Biochemist: The target is the UPF0311 protein BJ968_000035 from Actinomycetes, possibly just one domain of it: MNLEEAFRLTIDIVPPVEIGDTPLGRRSLIGASGGTIVGERLNGTLNPGGGDWMLSTADGYSRPDVRHTLTTHDGAVVYFHGGGLIEMNEATLAAIGGQRPSDFGDAYIRLSLTLESGDSRYAWVNESLFVAEGRLLAGPRIEYVVHRLA

The starting nanobody, numbered sequentially rather than by an antibody scheme, is: QVQLVESGGGLVQAGGSLRLSCTASGRTSGINTIAWFRQAPGKERDRVSAIIGAFRAKWYHDSVKGRFTISRDNAKNTVYLQMNSLKPEDTAVYYCAAAENIFVNDPSEYDYWGQGTQVTVSS

Modelled complex:
Amino acid sequence: MNLEEAFRLTIDIVPPVEIGDTPLGRRSLIGASGGTIVGERLNGTLNPGGGDWMLSTADGYSRPDVRHTLTTHDGAVVYFHGGGLIEMNEATLAAIGGQRPSDFGDAYIRLSLTLESGDSRYAWVNESLFVAEGRLLAGPRIEYVVHRLA
Amino acid sequence: QVQLVESGGGLVQAGGSLRLSCTASGRTSGINTIAWFRQAPGKERDRVSAIIGAFRAKWYHDSVKGRFTISRDNAKNTVYLQMNSLKPEDTAVYYCAAAENIFVNDPSEYDYWGQGTQVTVSS
């Protein structure tokens, strides 16, 4: 099994909506105002209206629960859905606190995702599983490098 | 609008403790970051600590890490800064600030400010 880089996804986030401390943990909606997708076979923009229904627990981890749609440069729509894990360490705290961005490898930031499209030009996204690593950037923005499981 | 009112400042000897309070009122539902800043005479405002609701994140400046603790009482709409092992260099006006956004640091990124409370640490 190999990882092949498929695309890079940048998400521009808006101020969260706090559901707050629930019996399952602290729930937040991290909404998106837009973003970009750049890759060899997938290029486009992130549509508004998606987000991350993130769960944060007292053990220093947050668990993304993301759903977005994107519009490709040639007009197809792709849905993506994923979950994962964000490690709260000094690097992620500095980024979330606005001190400095994090970089890949500074913390465990990982997603597993599926993609779907009804456009035959992008049928290949239906036929693969994807994993990603992430970093936290000023803006605020989140960047994921997304790999296809080959 | 959101109003922030600080309290708990005063004069304390080195090694002592103070607890600052910041009580928020008004339309607080959109607040996602609350921070303490301090400004010593002739210096810029520096962020001391922040609490970010998302991620359960608490941030501390290196100069106060291990000595200061930020906490929140949601029932009272109040954020606290427990300041232990105070040093003369901690002498400053302490400001509570709040922002709608996260990943914010610079004072210009904060939407609401309190009036400040003086902390003086004598040697």
């Amino acid at each position: 099994m190999n990882l092949e880089e498929a695309f890079r996804l940048t998400i521009d986030i808006v101020p969260p909506v706090e559901i707050g401390d629930t019996p399952l943990g602290r729930r937040s909606l991290i909404g998106a105002s837009g973003g970009t997708i750049v890759g060899e076979r997938l290029n486009g923009t992130l549509n508004p209206g998606g987000g991350d229904w993130m769960l944060s627990t007292a053990d220093g981890y947050s668990r993304p629960d993301v759903r977005h749609t994107l519009t490709t440069h040639d007009g197809a729509v792709v849905y993506f859905h994923g979950g994962g894990l964000i490690e709260m360490n000094e690097a992620t705290l500095a980024a979330i606190g606005g001190q400095r961005p994090s970089d890949f490898g500074d913390a465990y930031i990982r997603l597993s995702l599926t993609l779907e499209s009804g456009d035959s030009r992008y049928a290949w996204v239906n036929e693969s599983l994807f994993v990603a690593e992430g970093r936290l950037l000023a803006g605020p923005r989140i960047e994921y490098v997304v790999h296809r499981l080959a | 609008q959101v109003q922030l009112v600080e309290s708990g400042g005063g004069l304390v000897q080195a090694g002592g403790s103070l607890r600052l309070s910041c009580t928020a009122s008004g339309r607080t539902s959109g607040i996602n970051t609350i921070a303490w800043f301090r400004q010593a005479p002739g210096k810029e405002r520096d962020r001391v600590s922040a609490i970010i609701g998302a991620f359960r994140a608490k941030w501390y400046h290196d100069s106060v890490k291990g000595r200061f603790t930020i906490s929140r009482d949601n029932a009272k709409n109040t954020v606290y800064l427990q300041m232990n092992s105070l040093k003369p260099e901690d002498t400053a006006v302490y400001y509570c600030a709040a922002a709608e956004n996260i990943f914010v640091n610079d004072p210009s990124e904060y939407d609401y400010w309190g009036q400040g409370t003086q902390v003086t640490v004598s040697s």

How does it sit?

Structural biologist: Every structure and binding outcome here is a prediction, with no measured affinity behind it. In CDR2, Phe55 lies against the target's Met54, Met88 and Ile96, while Arg56 forms a salt bridge with target Asp21. In CDR3, Ile102 meets the target's Ile13 and Pro16, and Phe103 its Ile96, Leu136 and Pro140. Asn32 of CDR1 also touches target Pro16. Each step mutates the baseline, our best nanobody so far.

Biochemist: Is F103N with V104I a gain-of-affinity change?

Structural biologist: No, predicted affinity falls sharply, and no reliable pose emerges. Phe103 covers a hydrophobic target patch that small, polar asparagine probably suits poorly. Val104 only grazes the target's Ile96 to Gly98, but its mutation may contribute too.

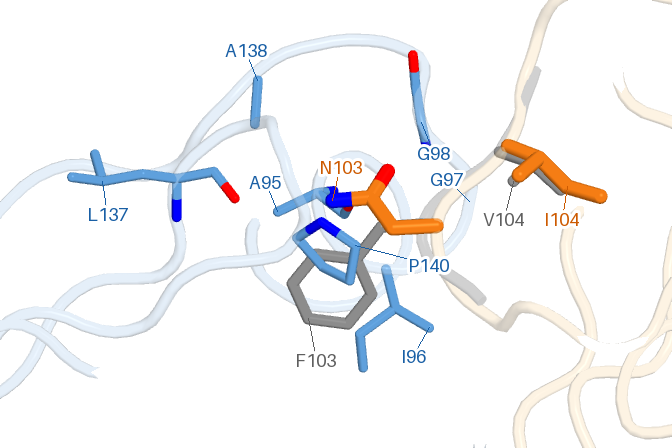
F103N and V104I near target Ile96 and Pro140, with old side chains gray, new ones orange and target residues blue. Only one of the repeated predictions is pictured each time, with dashes for its possible hydrogen bonds; some don't hold up in repeat predictions, and the text doesn't count them.

Biochemist: Would N32V with R56K make a stronger or weaker candidate?

Structural biologist: Much weaker, it seems, with no dependable placement. Valine lacks the amide with which Asn32 can hydrogen-bond to target Pro16's backbone. Lysine keeps Arg56's charge but loses its broad, flat tip. Either could matter.

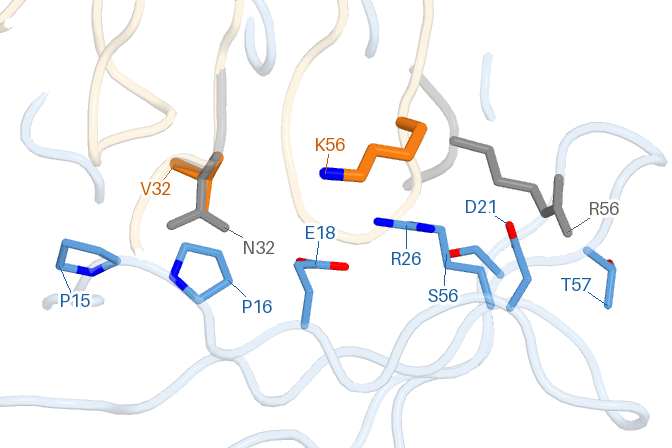
R56K and N32V overlaid on the earlier pose, near target Pro16, Asp21 and Arg26.

Biochemist: Is the F55L, I102T, F103M variant worse at binding than the baseline?

Structural biologist: Yes, far worse in the prediction, and its position is unresolved. Both phenylalanines flanking target Ile96 lose their rings, while Ile102 turns smaller and more polar beside target Ile13. I can't separate those effects.

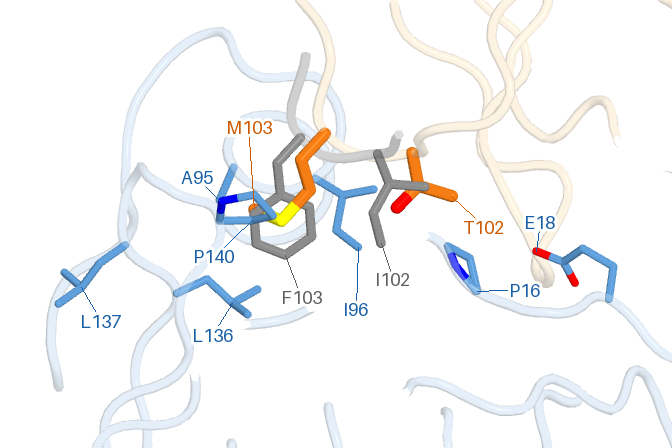
F103M and I102T near target Pro16, Ile96 and Leu136.

Biochemist: Do N32Q, F103L and V104G gain affinity?

Structural biologist: No, computed affinity drops steeply, without a trustworthy pose. Glutamine's extra length might misplace the hydrogen bond to target Pro16, leucine might cover target Ile96 less well, and glycine could loosen CDR3.

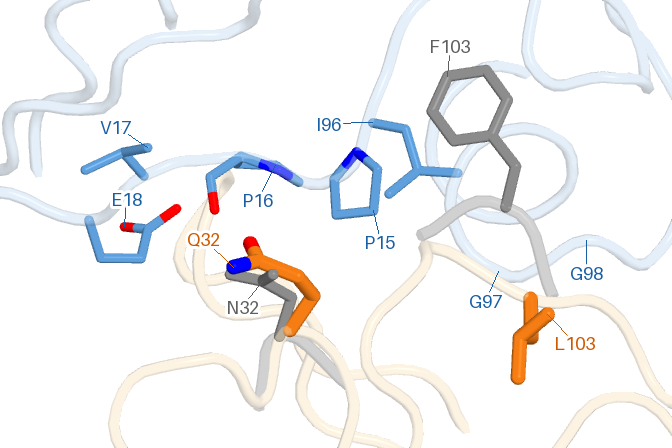
F103L and N32Q overlaid on the earlier pose, near target Pro16 and Ile96.

Biochemist: Stronger or weaker with N105E and S108D?

Structural biologist: Much weaker, the prediction suggests, and it settles on no clear pose. Asn105 rests against target Gly98, while Ser108 has no lasting contact. Added negative charge may be unwelcome, but those contacts don't explain the loss.

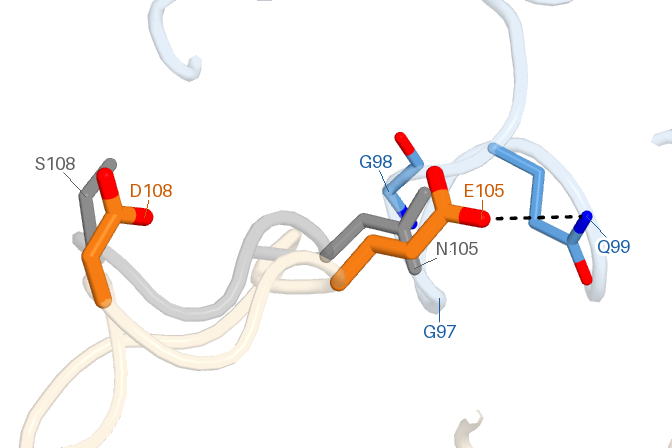
N105E and S108D beside target Gly97, Gly98 and Gln99.

Biochemist: Is F103M with N105Y worse than the baseline?

Structural biologist: No, it's predicted to bind better, and becomes the baseline. Met103 keeps phenylalanine's hydrophobic contacts and its backbone hydrogen bond to target Ile96. Tyr105 reaches beyond target Gly98 to Gln99, Arg100, Pro101, Leu137 and Ala138, and hydrogen-bonds to the target's Ala95 backbone. That wider coverage plausibly helps, though neither mutation is tested alone. Methionine at 103, part of an earlier loss, is evidently tolerated here.

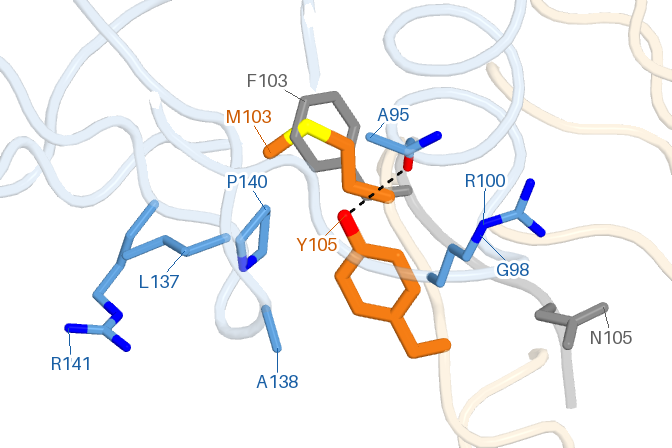
F103M and N105Y near target Ala95, Gly98, Leu137 and Pro140.

Biochemist: Is N32Y with Y105L a gain?

Structural biologist: No, expected affinity is far lower, and the placement is uncertain. Leucine lacks Tyr105's ring and hydroxyl for engaging the target around Ala95, while tyrosine at 32 may crowd target Pro16.

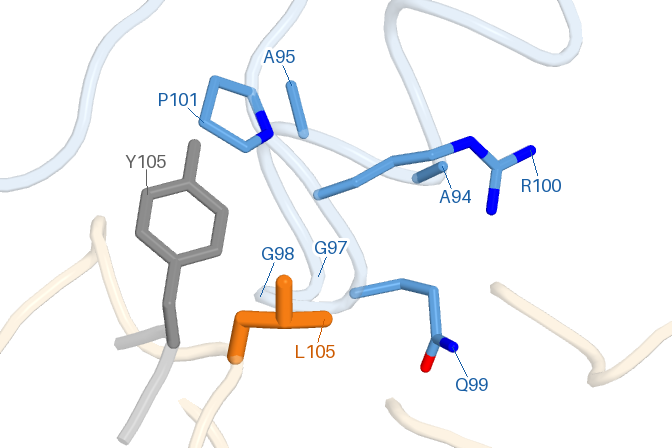
Y105L overlaid on the earlier pose, near target Ala95, Gly98 and Gln99.

Biochemist: Would G53W, A54S and N101G make it stronger or weaker?

Structural biologist: Stronger, it seems, so all three join the baseline. Trp53 keeps glycine's backbone hydrogen bond to target Arg26 and adds a broad ring against that residue and Glu18. Ser54's backbone bonds to target Ser56, where alanine's bonded to target Glu18, which Asn32 now takes up. Gly101 largely gives up asparagine's contacts with target Pro15 and Pro140, and Tyr105 now covers only target Gly98 and Gln99. The tryptophan's added surface may explain the gain, but it isn't isolated.

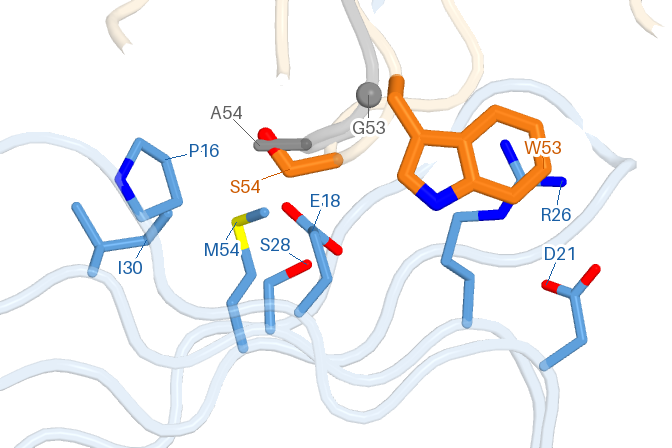
A54S and G53W near target Glu18, Arg26 and Ser28.

Biochemist: Is the F55W, R56K, G101H variant worse?

Structural biologist: Yes, its modelled binding is far worse. Trp55 keeps phenylalanine's partners, and His101 gains the target's Val14, Pro15 and Pro140. Lys56 retains the bridge to target Asp21 but loses contact with the target's Ser56 to Ala58, and Trp53's ring leaves target Arg26. Keeping the charge apparently isn't enough in this combination.

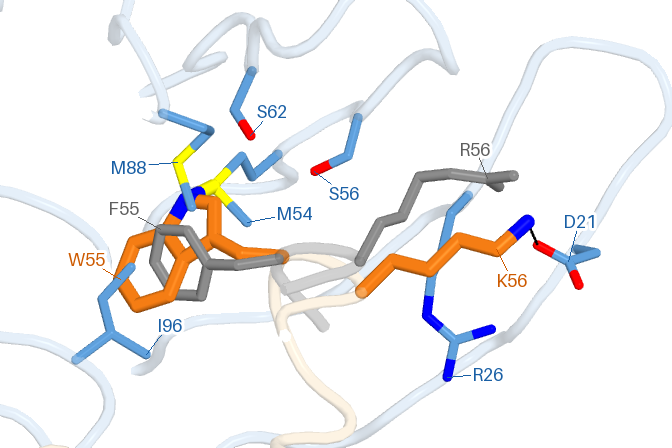
F55W and R56K near target Asp21, Arg26, Met54 and Met88.

Biochemist: Do F55L and I102L improve affinity?

Structural biologist: No, predicted affinity falls heavily, leaving no credible pose. Both side chains stay hydrophobic, so shape probably matters: Phe55's ring against target Met54 and Met88, Ile102's branching against target Ile13 and Pro16, or both.

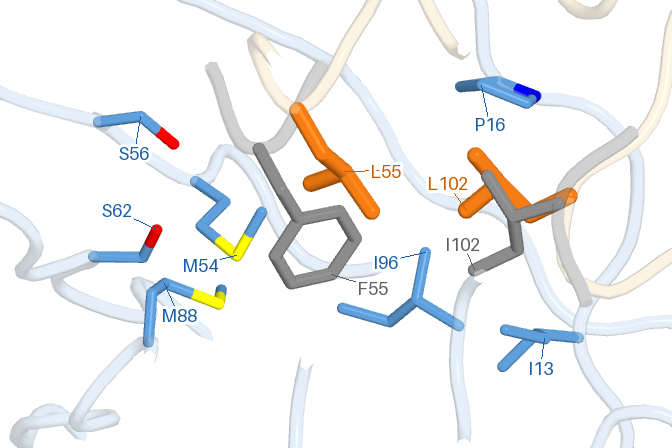
F55L and I102L near target Ile13, Pro16, Met54 and Met88.

Biochemist: Is W53M with Y105D the stronger or weaker candidate?

Structural biologist: Weaker, it seems. Met53 keeps the backbone bond to target Arg26 but loses the ring's contacts there and at Glu18. Asp105 touches target Gly98 but no longer Gln99. Losing aromatic surface at both sites is a plausible cause.

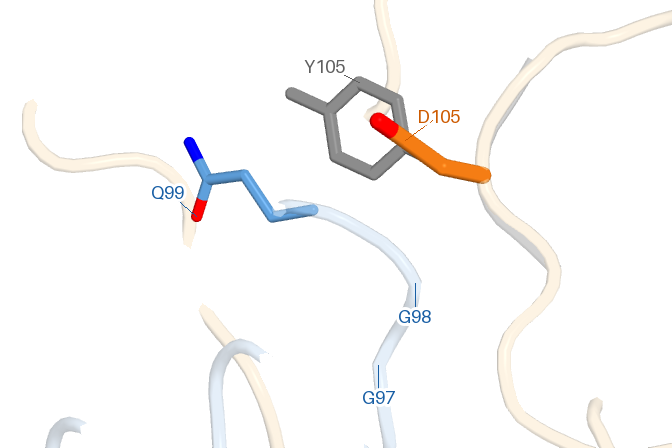
Y105D beside target Gly97, Gly98 and Gln99.

Biochemist: Do I52F, G101D and Y105A bind worse than the baseline?

Structural biologist: Yes, far worse, as computed. Phe52 meets the target's Ile96 and Gly97 as isoleucine does, Asp101 remains peripheral like glycine, and Ala105 loses target Gln99. Ala57 also leaves target Met88. These modest changes don't fully explain so large a drop.

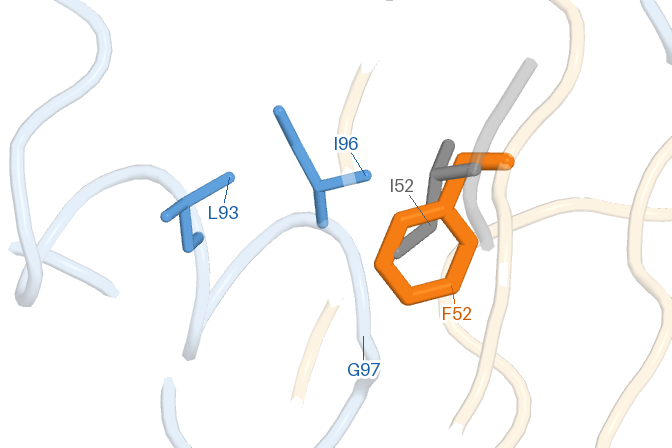
I52F near target Leu93, Ile96 and Gly97.

Biochemist: Is S54Y with W59N a gain of affinity?

Structural biologist: No, a large loss is predicted, with no convincing pose. Trp59 lies against target Leu93 and hydrogen-bonds to target Gln99, a span asparagine probably can't match. Tyrosine may also be too bulky where Ser54's backbone approaches target Ser56.

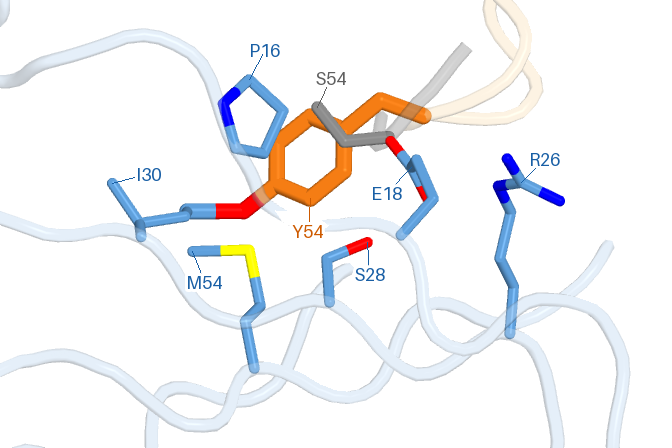
S54Y near target Glu18, Arg26, Ile30 and Met54.

Biochemist: Stronger or weaker with F55L and R56N?

Structural biologist: Much weaker, it appears from the model. Leu55 keeps the target's Met54 and Ile96 but loses Met88. Asn56, short and neutral, forfeits the bridge to target Asp21 and touches only Arg26 there. Both probably fall short of what the larger side chains reach.

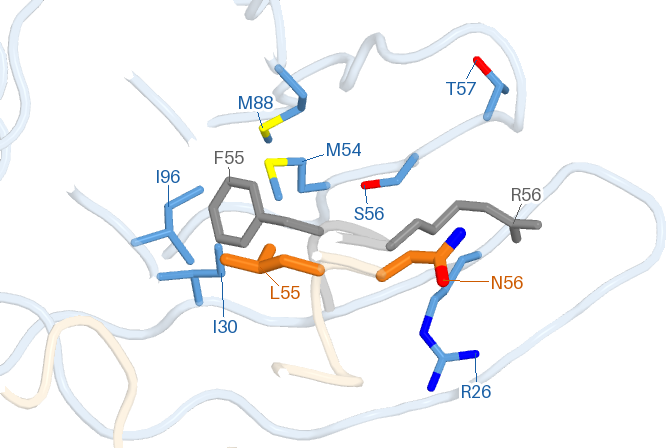
F55L and R56N near target Arg26, Met54, Met88 and Ile96.

Biochemist: Is W53S with R56Q worse at binding?

Structural biologist: Yes, it's expected to be worse. Ser53 keeps only the backbone bond to target Arg26. Gln56 loses the bridge to target Asp21 but hydrogen-bonds to the target's Ser56 backbone, which may cushion the loss. Removing Arg56's like charge beside target Arg26 brings no net benefit in this pairing.

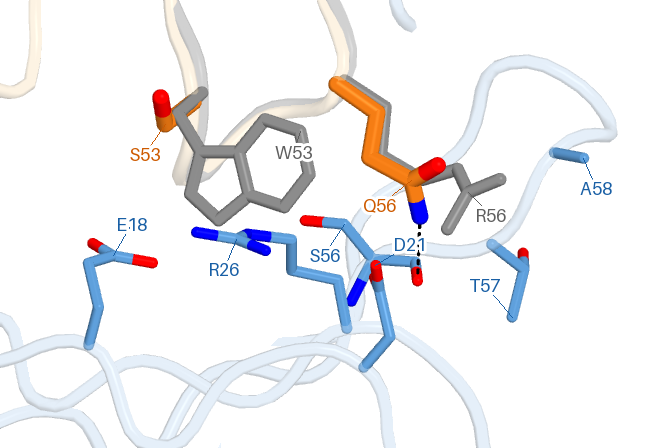
R56Q and W53S near target Glu18, Asp21, Arg26 and Ser56.

Biochemist: Do F55K and R56Y gain affinity?

Structural biologist: No, modelled affinity is greatly reduced. Tyr56 keeps arginine's surface contacts, and Lys55 takes over the bridge to target Asp21, but it abandons the target's Met54, Met88 and Ile96. A relocated salt bridge seemingly can't replace that hydrophobic anchor.

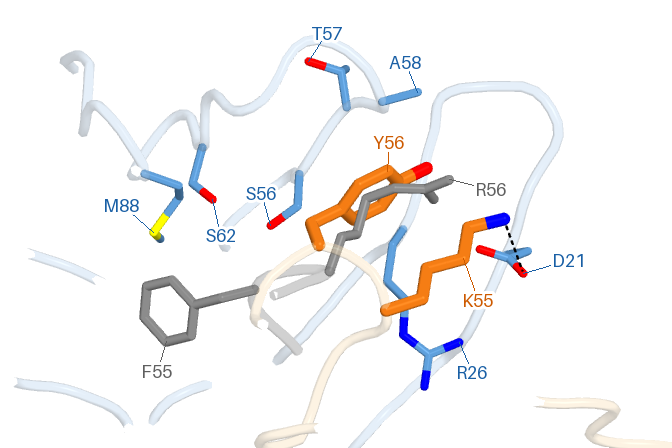
R56Y and F55K near target Asp21, Arg26 and Met88.

Biochemist: Would R56D, G101P and V104Y be stronger or weaker?

Structural biologist: Far weaker, the prediction indicates, with no secure placement. Aspartate swaps Arg56's attraction to target Asp21 for likely repulsion. Proline and tyrosine replace residues that only brush the target, but could distort CDR3.

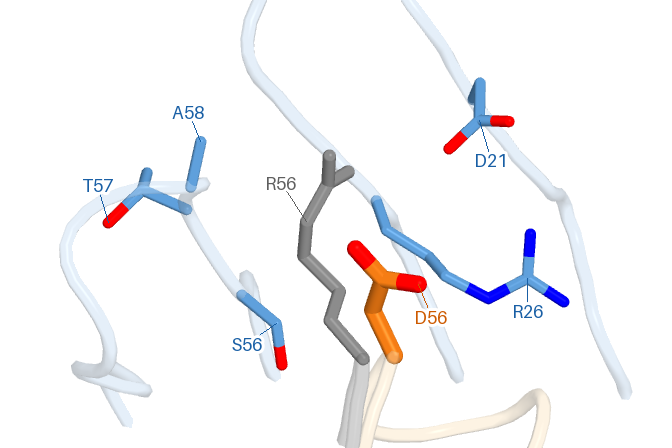
R56D near target Asp21, Arg26 and Ser56.

Biochemist: Is the S54R, E100Q, I102L variant worse than the baseline?

Structural biologist: Yes, predicted to be far worse, and its pose is doubtful. Arginine brings bulk and positive charge to Ser54's site near target Arg26, glutamine neutralizes Glu100 beside target Pro15, and leucine reshapes Ile102's contact with target Ile13. None can be singled out.

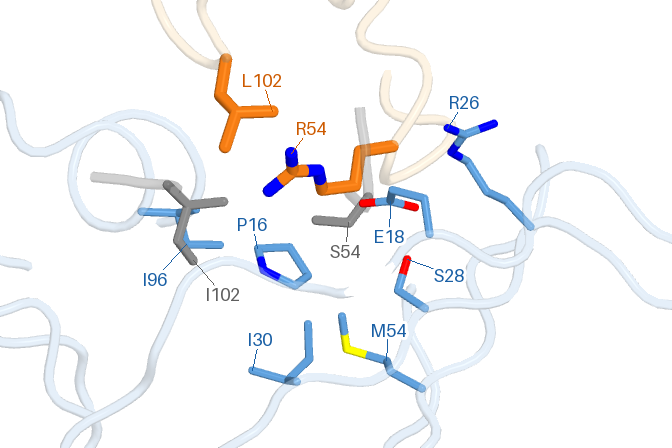
S54R and I102L near target Pro16, Glu18 and Arg26.

Biochemist: Which design comes out best overall?

Structural biologist: The one carrying G53W, A54S, N101G, F103M and N105Y. Its predicted binding is far better than the start's, with a confidently modelled interface: QVQLVESGGGLVQAGGSLRLSCTASGRTSGINTIAWFRQAPGKERDRVSAIIWSFRAKWYHDSVKGRFTISRDNAKNTVYLQMNSLKPEDTAVYYCAAAEGIMVYDPSEYDYWGQGTQVTVSS

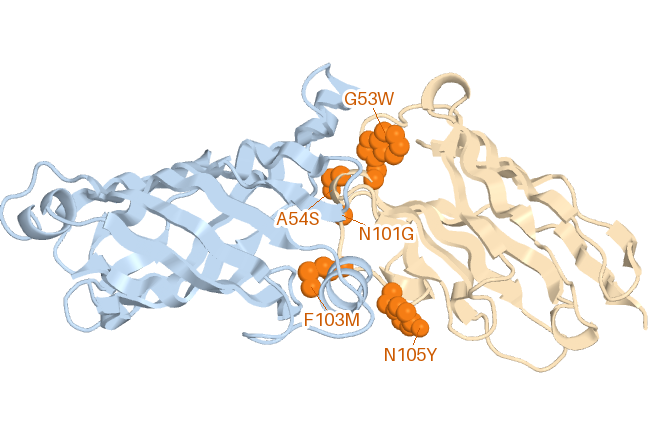
The final complex, with the target pale blue, the binder pale orange and side chains that differ from the start as orange spheres.

Biochemist: So what does this target want from a binder?

Structural biologist: The predictions favor hydrophobic cover around the target's Ile96: Phe55 reaching its Met54 and Met88, and methionine or phenylalanine at 103 reaching its Leu136 and Pro140, with a backbone hydrogen bond to Ile96 itself. Ile102 suits the target's Ile13 and Pro16. Arg56 supplies both charge for target Asp21 and contact along its Ser56 to Ala58, while Asn32 offers a compact hydrogen-bonding group to target Glu18.

They also favor broad aromatic side chains around that core, with Trp53 against target Glu18 and Arg26, Trp59 against target Leu93 and Gln99, and Tyr105 over target Gly98 and Gln99, alongside small residues at 54 and 101.

They argue against shrinking those aromatics, replacing Arg56, putting charge at 55 or acid at 105, and assuming leucine can stand in at 55 or 102. Since the mutations always come in groups, each preference remains an inference.